User: How does this starting nanobody sit on its target, a DUF3298 and DUF4163 domain-containing protein from Phaeodactylibacter sp.?

Target: MNNNRIIFFLLALAFAVGCRPGNKGNQETETQDGQEETPALAFEQQSFSRQSASCEQDSSHCAQVEADYPLAVAGPEEAVRRINDTLNAYLRVSLAVFSPTPEDIPASLDEVASDFLEEYEAIRAEEEDMAGSWGVDLDGEVLYQSDALASIRFSTFSYAGGAHPNSFDYLINFDARTGEVLRLADLVSDTARLKELAEVAFREAREMGPDESLSEAGFFWDGPFALPENYAMTEDGLYLLYNPYEVAAYVMGPTEFSISREQLAGLLKSY

Starting nanobody: QVQLQESGGGLVQAGGSLRLSCAASGNENKTRAIGWYRQAPGKEREFVAAILRQGIQLYADSVKGRFTISRDNAKNTVYLQMNSLKPEDTAVYYCASRTLLYWGQGTQVTVSS

Co-folded model of the target and the binder:
Amino acid sequence: MNNNRIIFFLLALAFAVGCRPGNKGNQETETQDGQEETPALAFEQQSFSRQSASCEQDSSHCAQVEADYPLAVAGPEEAVRRINDTLNAYLRVSLAVFSPTPEDIPASLDEVASDFLEEYEAIRAEEEDMAGSWGVDLDGEVLYQSDALASIRFSTFSYAGGAHPNSFDYLINFDARTGEVLRLADLVSDTARLKELAEVAFREAREMGPDESLSEAGFFWDGPFALPENYAMTEDGLYLLYNPYEVAAYVMGPTEFSISREQLAGLLKSY
Amino acid sequence: QVQLQESGGGLVQAGGSLRLSCAASGNENKTRAIGWYRQAPGKEREFVAAILRQGIQLYADSVKGRFTISRDNAKNTVYLQMNSLKPEDTAVYYCASRTLLYWGQGTQVTVSS
């Protein structure tokens, strides 16, 4: 249980009248009621770029790791820290797309990138005539921001040989005042009703009728309809995203749709 | 929102060349990394090539050395130069955004022997 309570510490300002240093026992407390407290939450884009040793000489035999992503640079102190801790964790996970478990992901971006680039050079050293290039590219953006909430998208594309590249998006919603991650139950009051609206929208996005079998169409692996792992509040409503492989084979691709604020009327919590 | 439109397909004899274009419009950050995919009759769609934001070029093994991907940022257009074409390259070619959410309608390439 987190026992961090915000303790307001009122600074007392001594009001020196007539510059009389011998009477300094009185300090006036200056309260911050009605004054600006903390800056509004704000983000700035960061960039990270690393390449394998051979890139400068031969771009056709090159491995690169590229990321362009937001970090919080202003706002409530604890919110900025929590948001950036979360974003940095998602960044490492996203760029370590080849790592099998979270425990094996290095703690720094440099190490994550080095693992990818060194694997490329090791394979290239064993197979000198192997042609090709590898790449990991992360594009991060502030998808939506209000006084209460910020939504961030991390979109990653990677290719390390083989049959096809991988693409994966993370959508992360933050309480703008506390920096805590908001889950679906924090955003809507009735997830069962949301699920009903989402299935209709899913069927529309996939051009399916209300009675067509999702399983026979290749969705949800013989299971029932399920809400996606990735979602974001936006200006237009709740954006929902199923990544490749999440509910269908890779060739079916991702699925996206939004449920408007009007459709969500009565379901949205105070965000 | 991203919109993609392919052009440049056609009929060519084996050993010939074609250049495909993918014109992109919409969010320019999301159109800076574009991939080409193809689907032959009776087969699953497969990866051909991609160009990433910083210009790195990625190729499937089946097209390395024959195909070249490039980008003209001023026109927001990605090109696929296809040389030494083989009958096995016959397919509908699609360009797609990096997220795989946005696809062009495809352009037919037919390589006759």
């Amino acid at each position: 249980m987190n026992n961090n309570r915000i303790i307001f510490f009122l600074l007392a300002l001594a009001f020196a009248v007539g510059c009389r240093p011998g009477n300094k026992g009185n300090q006036e407390t200056e309260t911050q009621d009605g004054q600006e407290e903390t800056p509004a939450l704000a983000f700035e884009q960061q960039s990270f770029s690393r390449q394998s040793a051979s890139c400068e000489q031969d771009s056709s035999h090159c491995a690169q790791v590229e990321a362009d992503y937001p970090l919080a640079v202003a706002g409530p102190e604890e919110a900025v820290r929590r948001i950036n801790d979360t974003l940095n964790a998602y960044l490492r996970v996203s760029l370590a797309v080849f790592s099998p478990t979270p425990e094996d992901i290095p703690a720094s971006l440099d190490e994550v990138a080095s693992d990818f680039l060194e694997e490329y050079e090791a394979i290239r050293a064993e197979e000198e005539d192997m042609a090709g290039s590898w790449g990991v590219d992360l594009d991060g953006e502030v998808l939506y921001q209000s006084d209460a909430l910020a939504s961030i998208r991390f979109s990653t594309f990677s290719y390390a040989g083989g049959a096809h590249p991988n693409s994966f998006d993370y959508l992360i919603n933050f309480d703008a005042r506390t920096g805590e991650v908001l889950r679906l139950a924090d955003l809507v009051s009735d997830t069962a009703r949301l699920k009903e609206l989402a299935e209709v929208a899913f069927r529309e996005a996939r051009e399916m009728g209300p009675d067509e079998s999702l399983s026979e169409a290749g969705f949800f692996w013989d299971g029932p309809f399920a809400l996606p792992e990735n979602y974001a509040m936006t200006e237009d409503g709740l954006y929902l995203l199923y990544n490749p492989y999440e509910v269908a084979a890779y060739v079916m691709g991702p699925t996206e749709f939004s449920i408007s604020r009007e459709q969500l009327a009565g379901l949205l919590k105070s965000y | 929102q991203v919109q993609l439109q392919e052009s440049g397909g056609g009929l060519v004899q084996a050993g010939g060349s074609l250049r495909l274009s993918c014109a992109a419009s919409g969010n320019e950050n999301k159109t800076r990394a574009i991939g080409w995919y193809r689907q032959a009759p009776g087969k699953e769609r497969e990866f051909v090539a991609a160009i990433l934001r910083q210009g790195i070029q990625l190729y499937a093994d089946s097209v390395k050395g024959r195909f070249t991907i490039s980008r003209d940022n001023a026109k927001n257009t990605v090109y696929l130069q296809m040389n030494s074409l083989k009958p096995e390259d016959t397919a509908v070619y699609y360009c797609a955004s990096r997220t795989l959410l946005y696809w062009g309608q495809g352009t037919q390439v037919t390589v006759s022997s």

Model: It lies across a sheet rich in acidic residues. In CDR2, R53 pairs with target D68 and D137, while L52 and L58 rest on target F157 and Y159, respectively. In CDR3, R98 also binds target D137, and L101 lies against target L241, P254 and E256. Framework Y37 and F47 cover target P165. Numbering is sequential along each chain, not an antibody scheme.

All structures and substitution effects here are computed from a model's assessment of the interface, not measured. Each round is compared with the incumbent, the best design so far.

User: What happens with I56R and Y59L?

Model: Predicted binding is reduced. Like isoleucine, R56 lies against target Q64, and it adds hydrogen bonds to that residue and the target's S59 backbone. Binder position 59 only grazes target Y159 either way. Elsewhere, framework E44 leaves target V251 and framework K64 leaves target G132, which may offset the new bonds. The starting design stays.

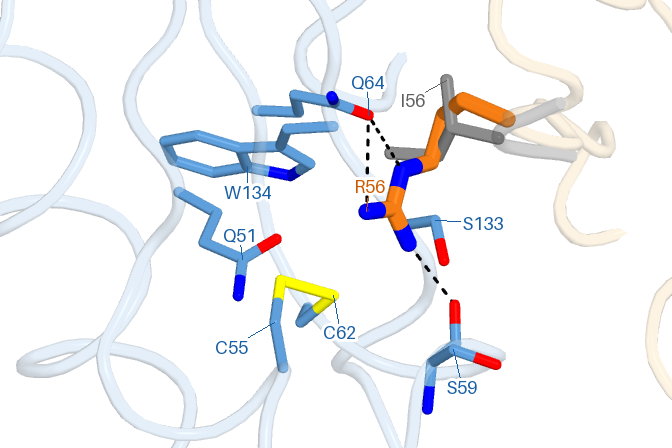
I56R near target S59, C62 and Q64, with the old side chain gray, the new one orange and target residues blue. These views use one predicted model apiece and draw its polar contacts as dashes; a bond that most other predictions lack is treated as absent in the text.

User: And I56L with T99N?

Model: The modelled interface improves, making this the incumbent. L56 keeps target Q64 and also reaches C62, perhaps because leucine branches farther from its backbone. N99, like threonine, only skims target S155, S167 and D169. The visible change is at 56, though neither substitution is tested alone.

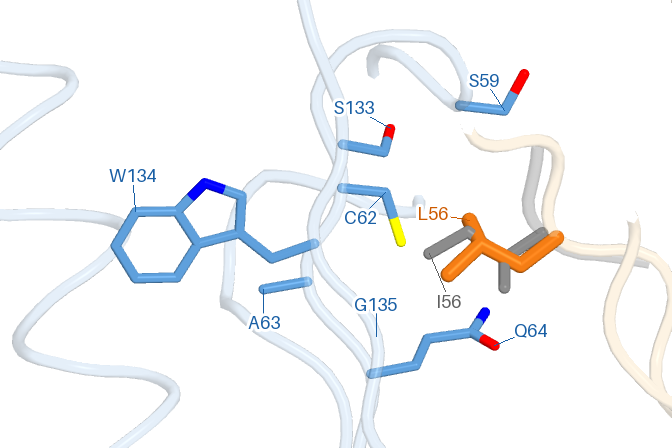
I56L with target C62, A63 and Q64.

User: What about L56F and L58F?

Model: The pair is computed to be unfavorable. F58 adds target G135 and F157 to leucine's S133, W134 and Y159, but F56 loses target C62. Binder R53 also gives up its salt bridge to target D68, so the larger rings may displace the loop. Both leucines stay.

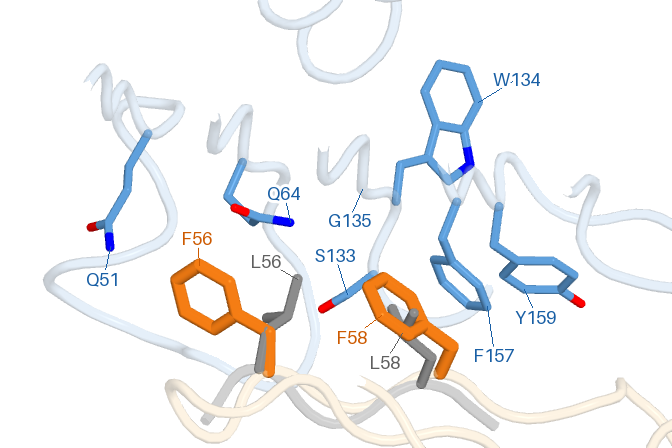
L56F and L58F among target Q64, W134, F157 and Y159.

User: How do N29H, R53G and L100E fare?

Model: The predicted effect is positive, and all three carry forward. N29 has no stable partner, whereas H29 lies against target D139 and E141 and hydrogen-bonds to D139. G53 sacrifices arginine's salt bridges but bonds to target D137 through its backbone, possibly letting the loop settle closer. E100 gives up leucine's contacts with target S167 and P254 while adding a hydrogen bond to Y250. The credit cannot be divided among them.

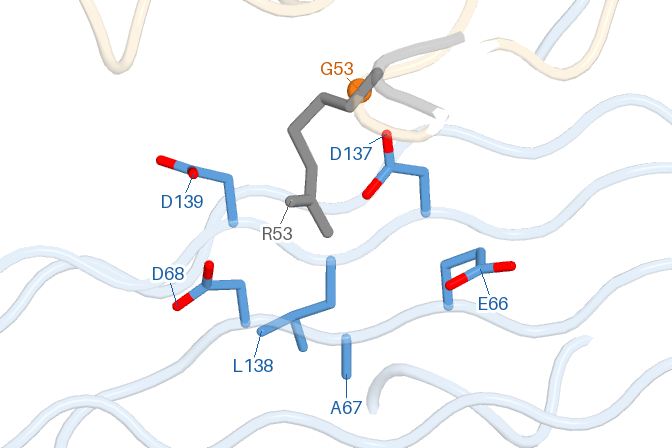
R53G beside target D68, D137 and L138.

User: What do Q54R and L101R do?

Model: The modelled interface deteriorates sharply, so the incumbent stands. Where glutamine rests on target E66, R54 forms salt bridges with E66 and D68. R101 pairs with target E256 but loses L241. Binder H29 and L52 also shed some packing. The new charge pairs apparently fail to repay the lost fit.

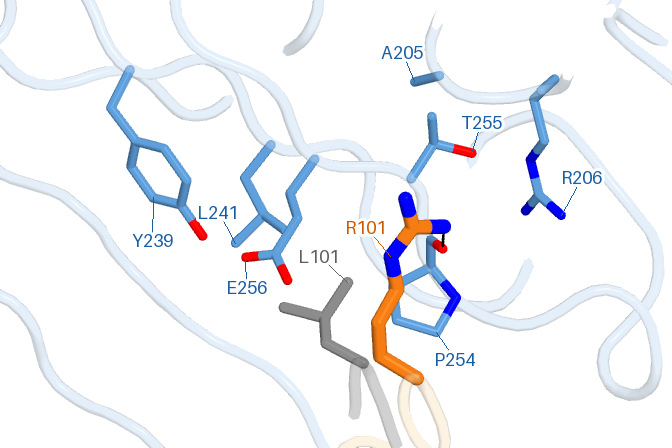
L101R near target L241, P254 and E256.

User: Suppose Q54R and L101R come with Q57P?

Model: Predicted binding is reduced against the incumbent, though less severely. R54 pairs with target E66, and R101 again trades target L241 for a salt bridge to E256. Q57 hardly meets the target, while P57 rests against its S60. As the only difference from the previous round, proline appears to soften the loss, but nothing is kept.

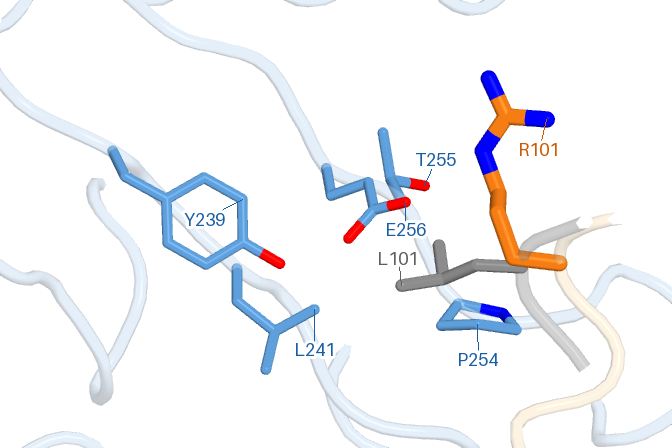
L101R with target Y239, L241 and E256.

User: What comes of R32Y and L56A?

Model: Predicted binding is essentially unchanged, and the incumbent remains. Y32 loses arginine's salt bridge to target D139, and binder H29 lets go of D139 too. The small A56 still touches target Q64 and gains E66, including a hydrogen bond from its own backbone. Gains in CDR2 may balance losses in CDR1.

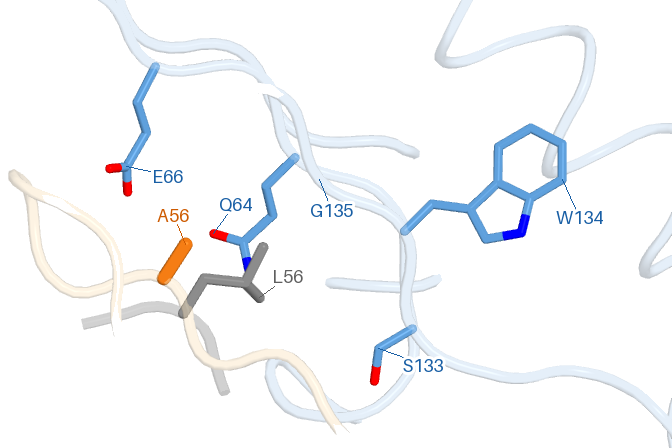
L56A beside target Q64 and E66.

User: And L52M, L56V and E100T?

Model: Their predicted effect is negative, so they are dropped. M52 adds target V136 to leucine's G135, D137 and F157, and V56 keeps target Q64. The shorter T100 loses the hydrogen bond to target Y250, while framework Y37 leaves target P165. Those losses plausibly outweigh methionine's extra reach.

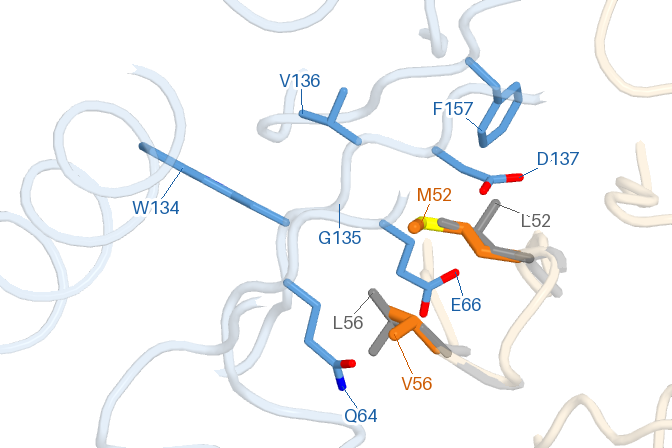
L52M and L56V with target Q64, V136, D137 and F157.

User: What about Q54I with N99F?

Model: This is computed to be unfavorable and is not retained. I54 stays on target E66 and adds a backbone hydrogen bond to it. Unlike the loosely placed asparagine, F99 presses against target S155, T156, F157 and S167. However, binder G53 and R98 each lose a hydrogen bond to target D137, suggesting that the new packing disturbs a more useful arrangement.

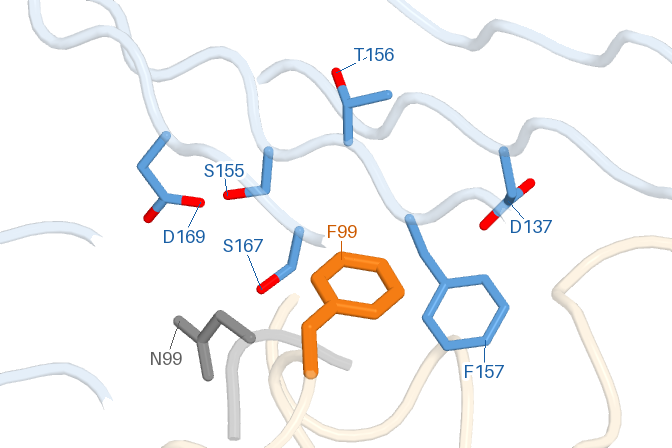
N99F among target S155, T156, F157 and S167.

User: How does the design respond to L58M and Y59R?

Model: Predicted binding is greatly reduced, and both are discarded. M58 gains target F157 but leaves S133 and W134. R59 replaces a nearly idle tyrosine and hydrogen-bonds to target S60 and S133. Meanwhile, binder L52 comes off target G135 and F157. Polar bonds at the edge seem a poor exchange for that central packing.

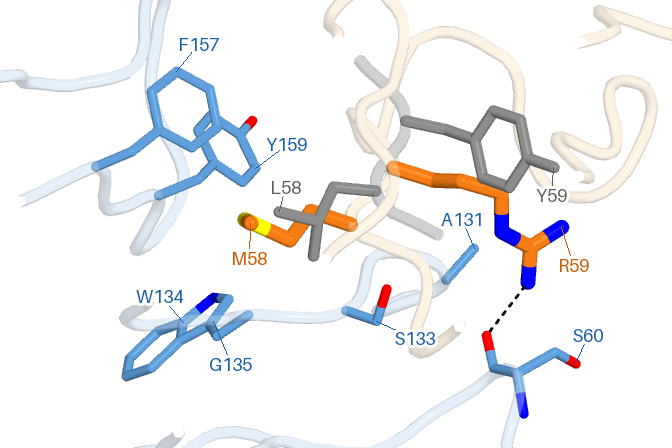
L58M and Y59R near target S60, S133, F157 and Y159.

User: What happens with R98F and L101K?

Model: The modelled interface deteriorates, leaving the incumbent in place. F98 spreads over the target's strands, but its ring cannot reproduce arginine's salt bridge to D137 or hydrogen bonds to D137 and S155. K101 pairs with target D169 and E256 and bonds to Y239, yet loses L241. Either change could account for the decline.

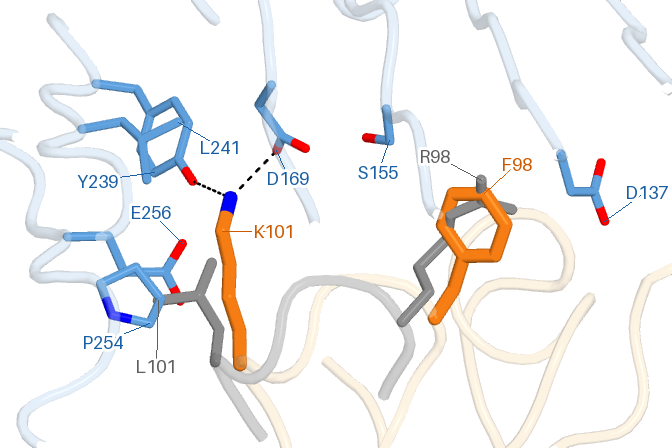
R98F and L101K with target D137, S155, L241 and E256.

User: And R32N with N99W?

Model: The predicted effect is strongly negative, so neither survives. N32 reduces the salt bridge with target D139 to a hydrogen bond. W99 bonds to target S155 and D169 and reaches L241 and P254, but binder R98 loses its packing and backbone bond at target D137. Since F99 accompanies a similar disruption, a large ring here may crowd its neighbor.

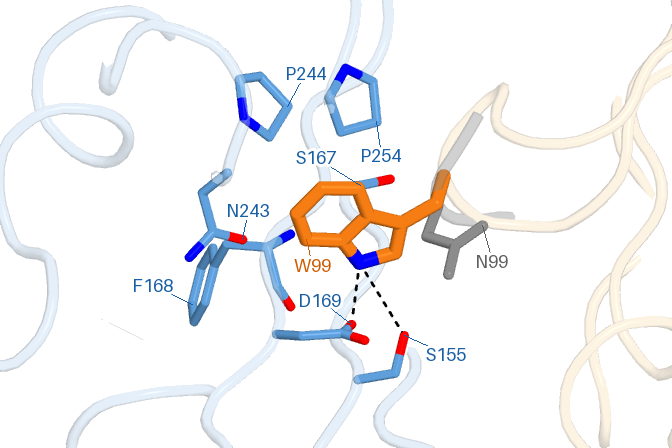
N99W with target S155, S167, D169 and P254.

User: What about L52I, Y59P and N99D?

Model: The modelled interface is about the same, and the incumbent holds. I52 preserves leucine's contacts with target G135, D137 and F157, while P59 is as peripheral as tyrosine. D99 brings a negative charge near target D169, but any repulsion is not evident in the combined result.

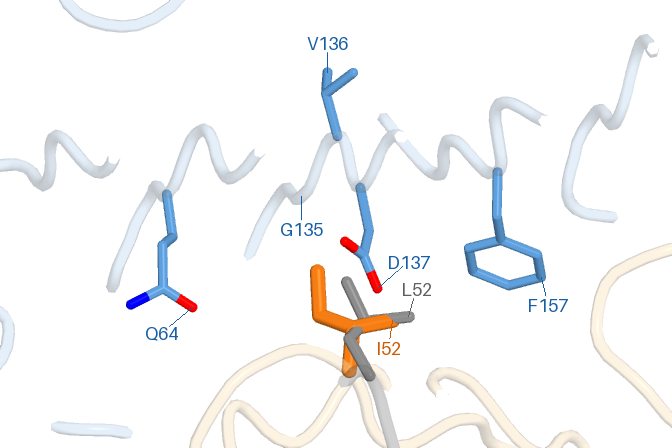
L52I against target G135, D137 and F157.

User: How do R32W, L52Y and L56W turn out?

Model: Together they are computed to be highly unfavorable and are set aside. W32 loses target D139 and finds no lasting replacement. Y52 hydrogen-bonds to target Q64 but abandons G135 and F157. W56 keeps target Q64 and adds Q51 and E66, while binder G53 loses its bond to target D137. The rings probably prevent the loops from seating closely.

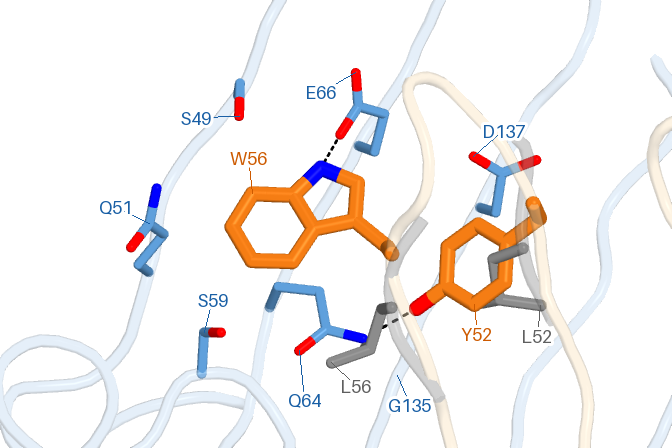
L52Y and L56W with target Q51, Q64, E66 and D137.

User: What do A33V and Q54R do?

Model: Predicted binding is improved, and this becomes the incumbent. Alanine scarcely reaches target D137, whereas V33 contacts both D137 and F157, apparently filling a small gap. R54 keeps target E66, pairs with D68 and hydrogen-bonds to S47. Binder R32 also settles against target D137. Q54R's earlier setbacks may therefore stem from L101R, although V33 could be supplying the gain here.

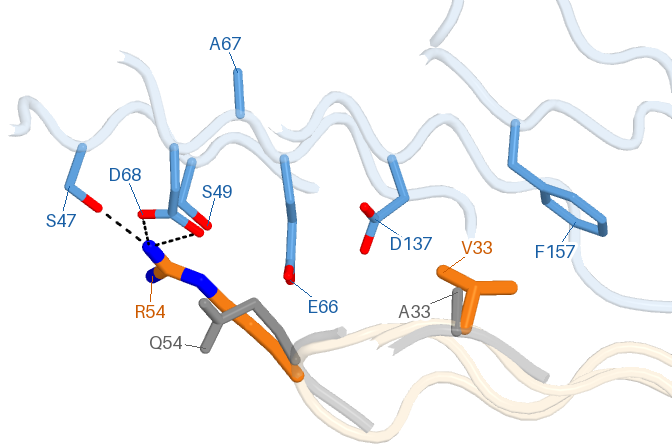
A33V and Q54R with target S47, D68, D137 and F157.

User: And H29S with L101R?

Model: The predicted effect is negative, and the incumbent is retained. S29 is too short to keep histidine's hold on target D139 and E141. R101 again gains a salt bridge to target E256 while losing L241, and binder Y102 no longer rests on E256. Every round with a positive charge at 101 declines, though always with other substitutions present.

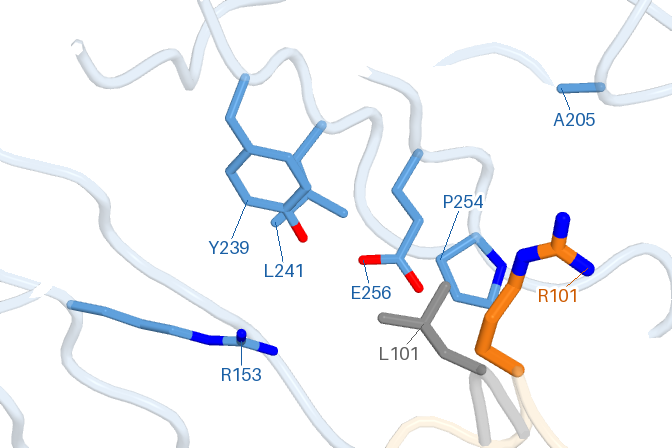
L101R beside target L241, P254 and E256.

User: Which design is best overall, and what does this target want?

Model: The best carries N29H, A33V, R53G, Q54R, I56L, T99N and L100E. Its predicted binding is greatly improved over the start, and its interface is modelled with confidence.

Final nanobody: QVQLQESGGGLVQAGGSLRLSCAASGNEHKTRVIGWYRQAPGKEREFVAAILGRGLQLYADSVKGRFTISRDNAKNTVYLQMNSLKPEDTAVYYCASRNELYWGQGTQVTVSS

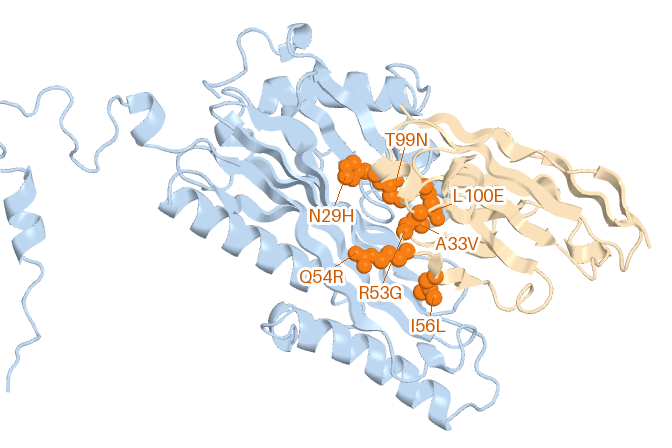
The whole final complex, with the target pale blue, the binder pale orange and side chains that differ from the start as orange spheres.

The predictions favor compact aliphatic side chains on the target's sheet: V33 and leucine or isoleucine at 52 over target F157, L56 at target Q64, and L58 over target W134 and Y159. Framework Y37 and F47 supply aromatic cover for target P165.

For the target's acidic patch of D68, D137 and D139, they favor binder R32, R54 and R98, with hydrogen bonds from H29 and the G53 backbone. In CDR3, they also favor a small polar residue at 99, E100 bonding to target Y250, and L101 against target L241.

They disfavor combinations with large rings at binder 52, 56, 98 or 99, or a positive charge at 101. Because the substitutions come in groups, these preferences remain inferences. Extra salt bridges or packing often accompany a poorer prediction when existing contacts with target D137, F157 or L241 are lost.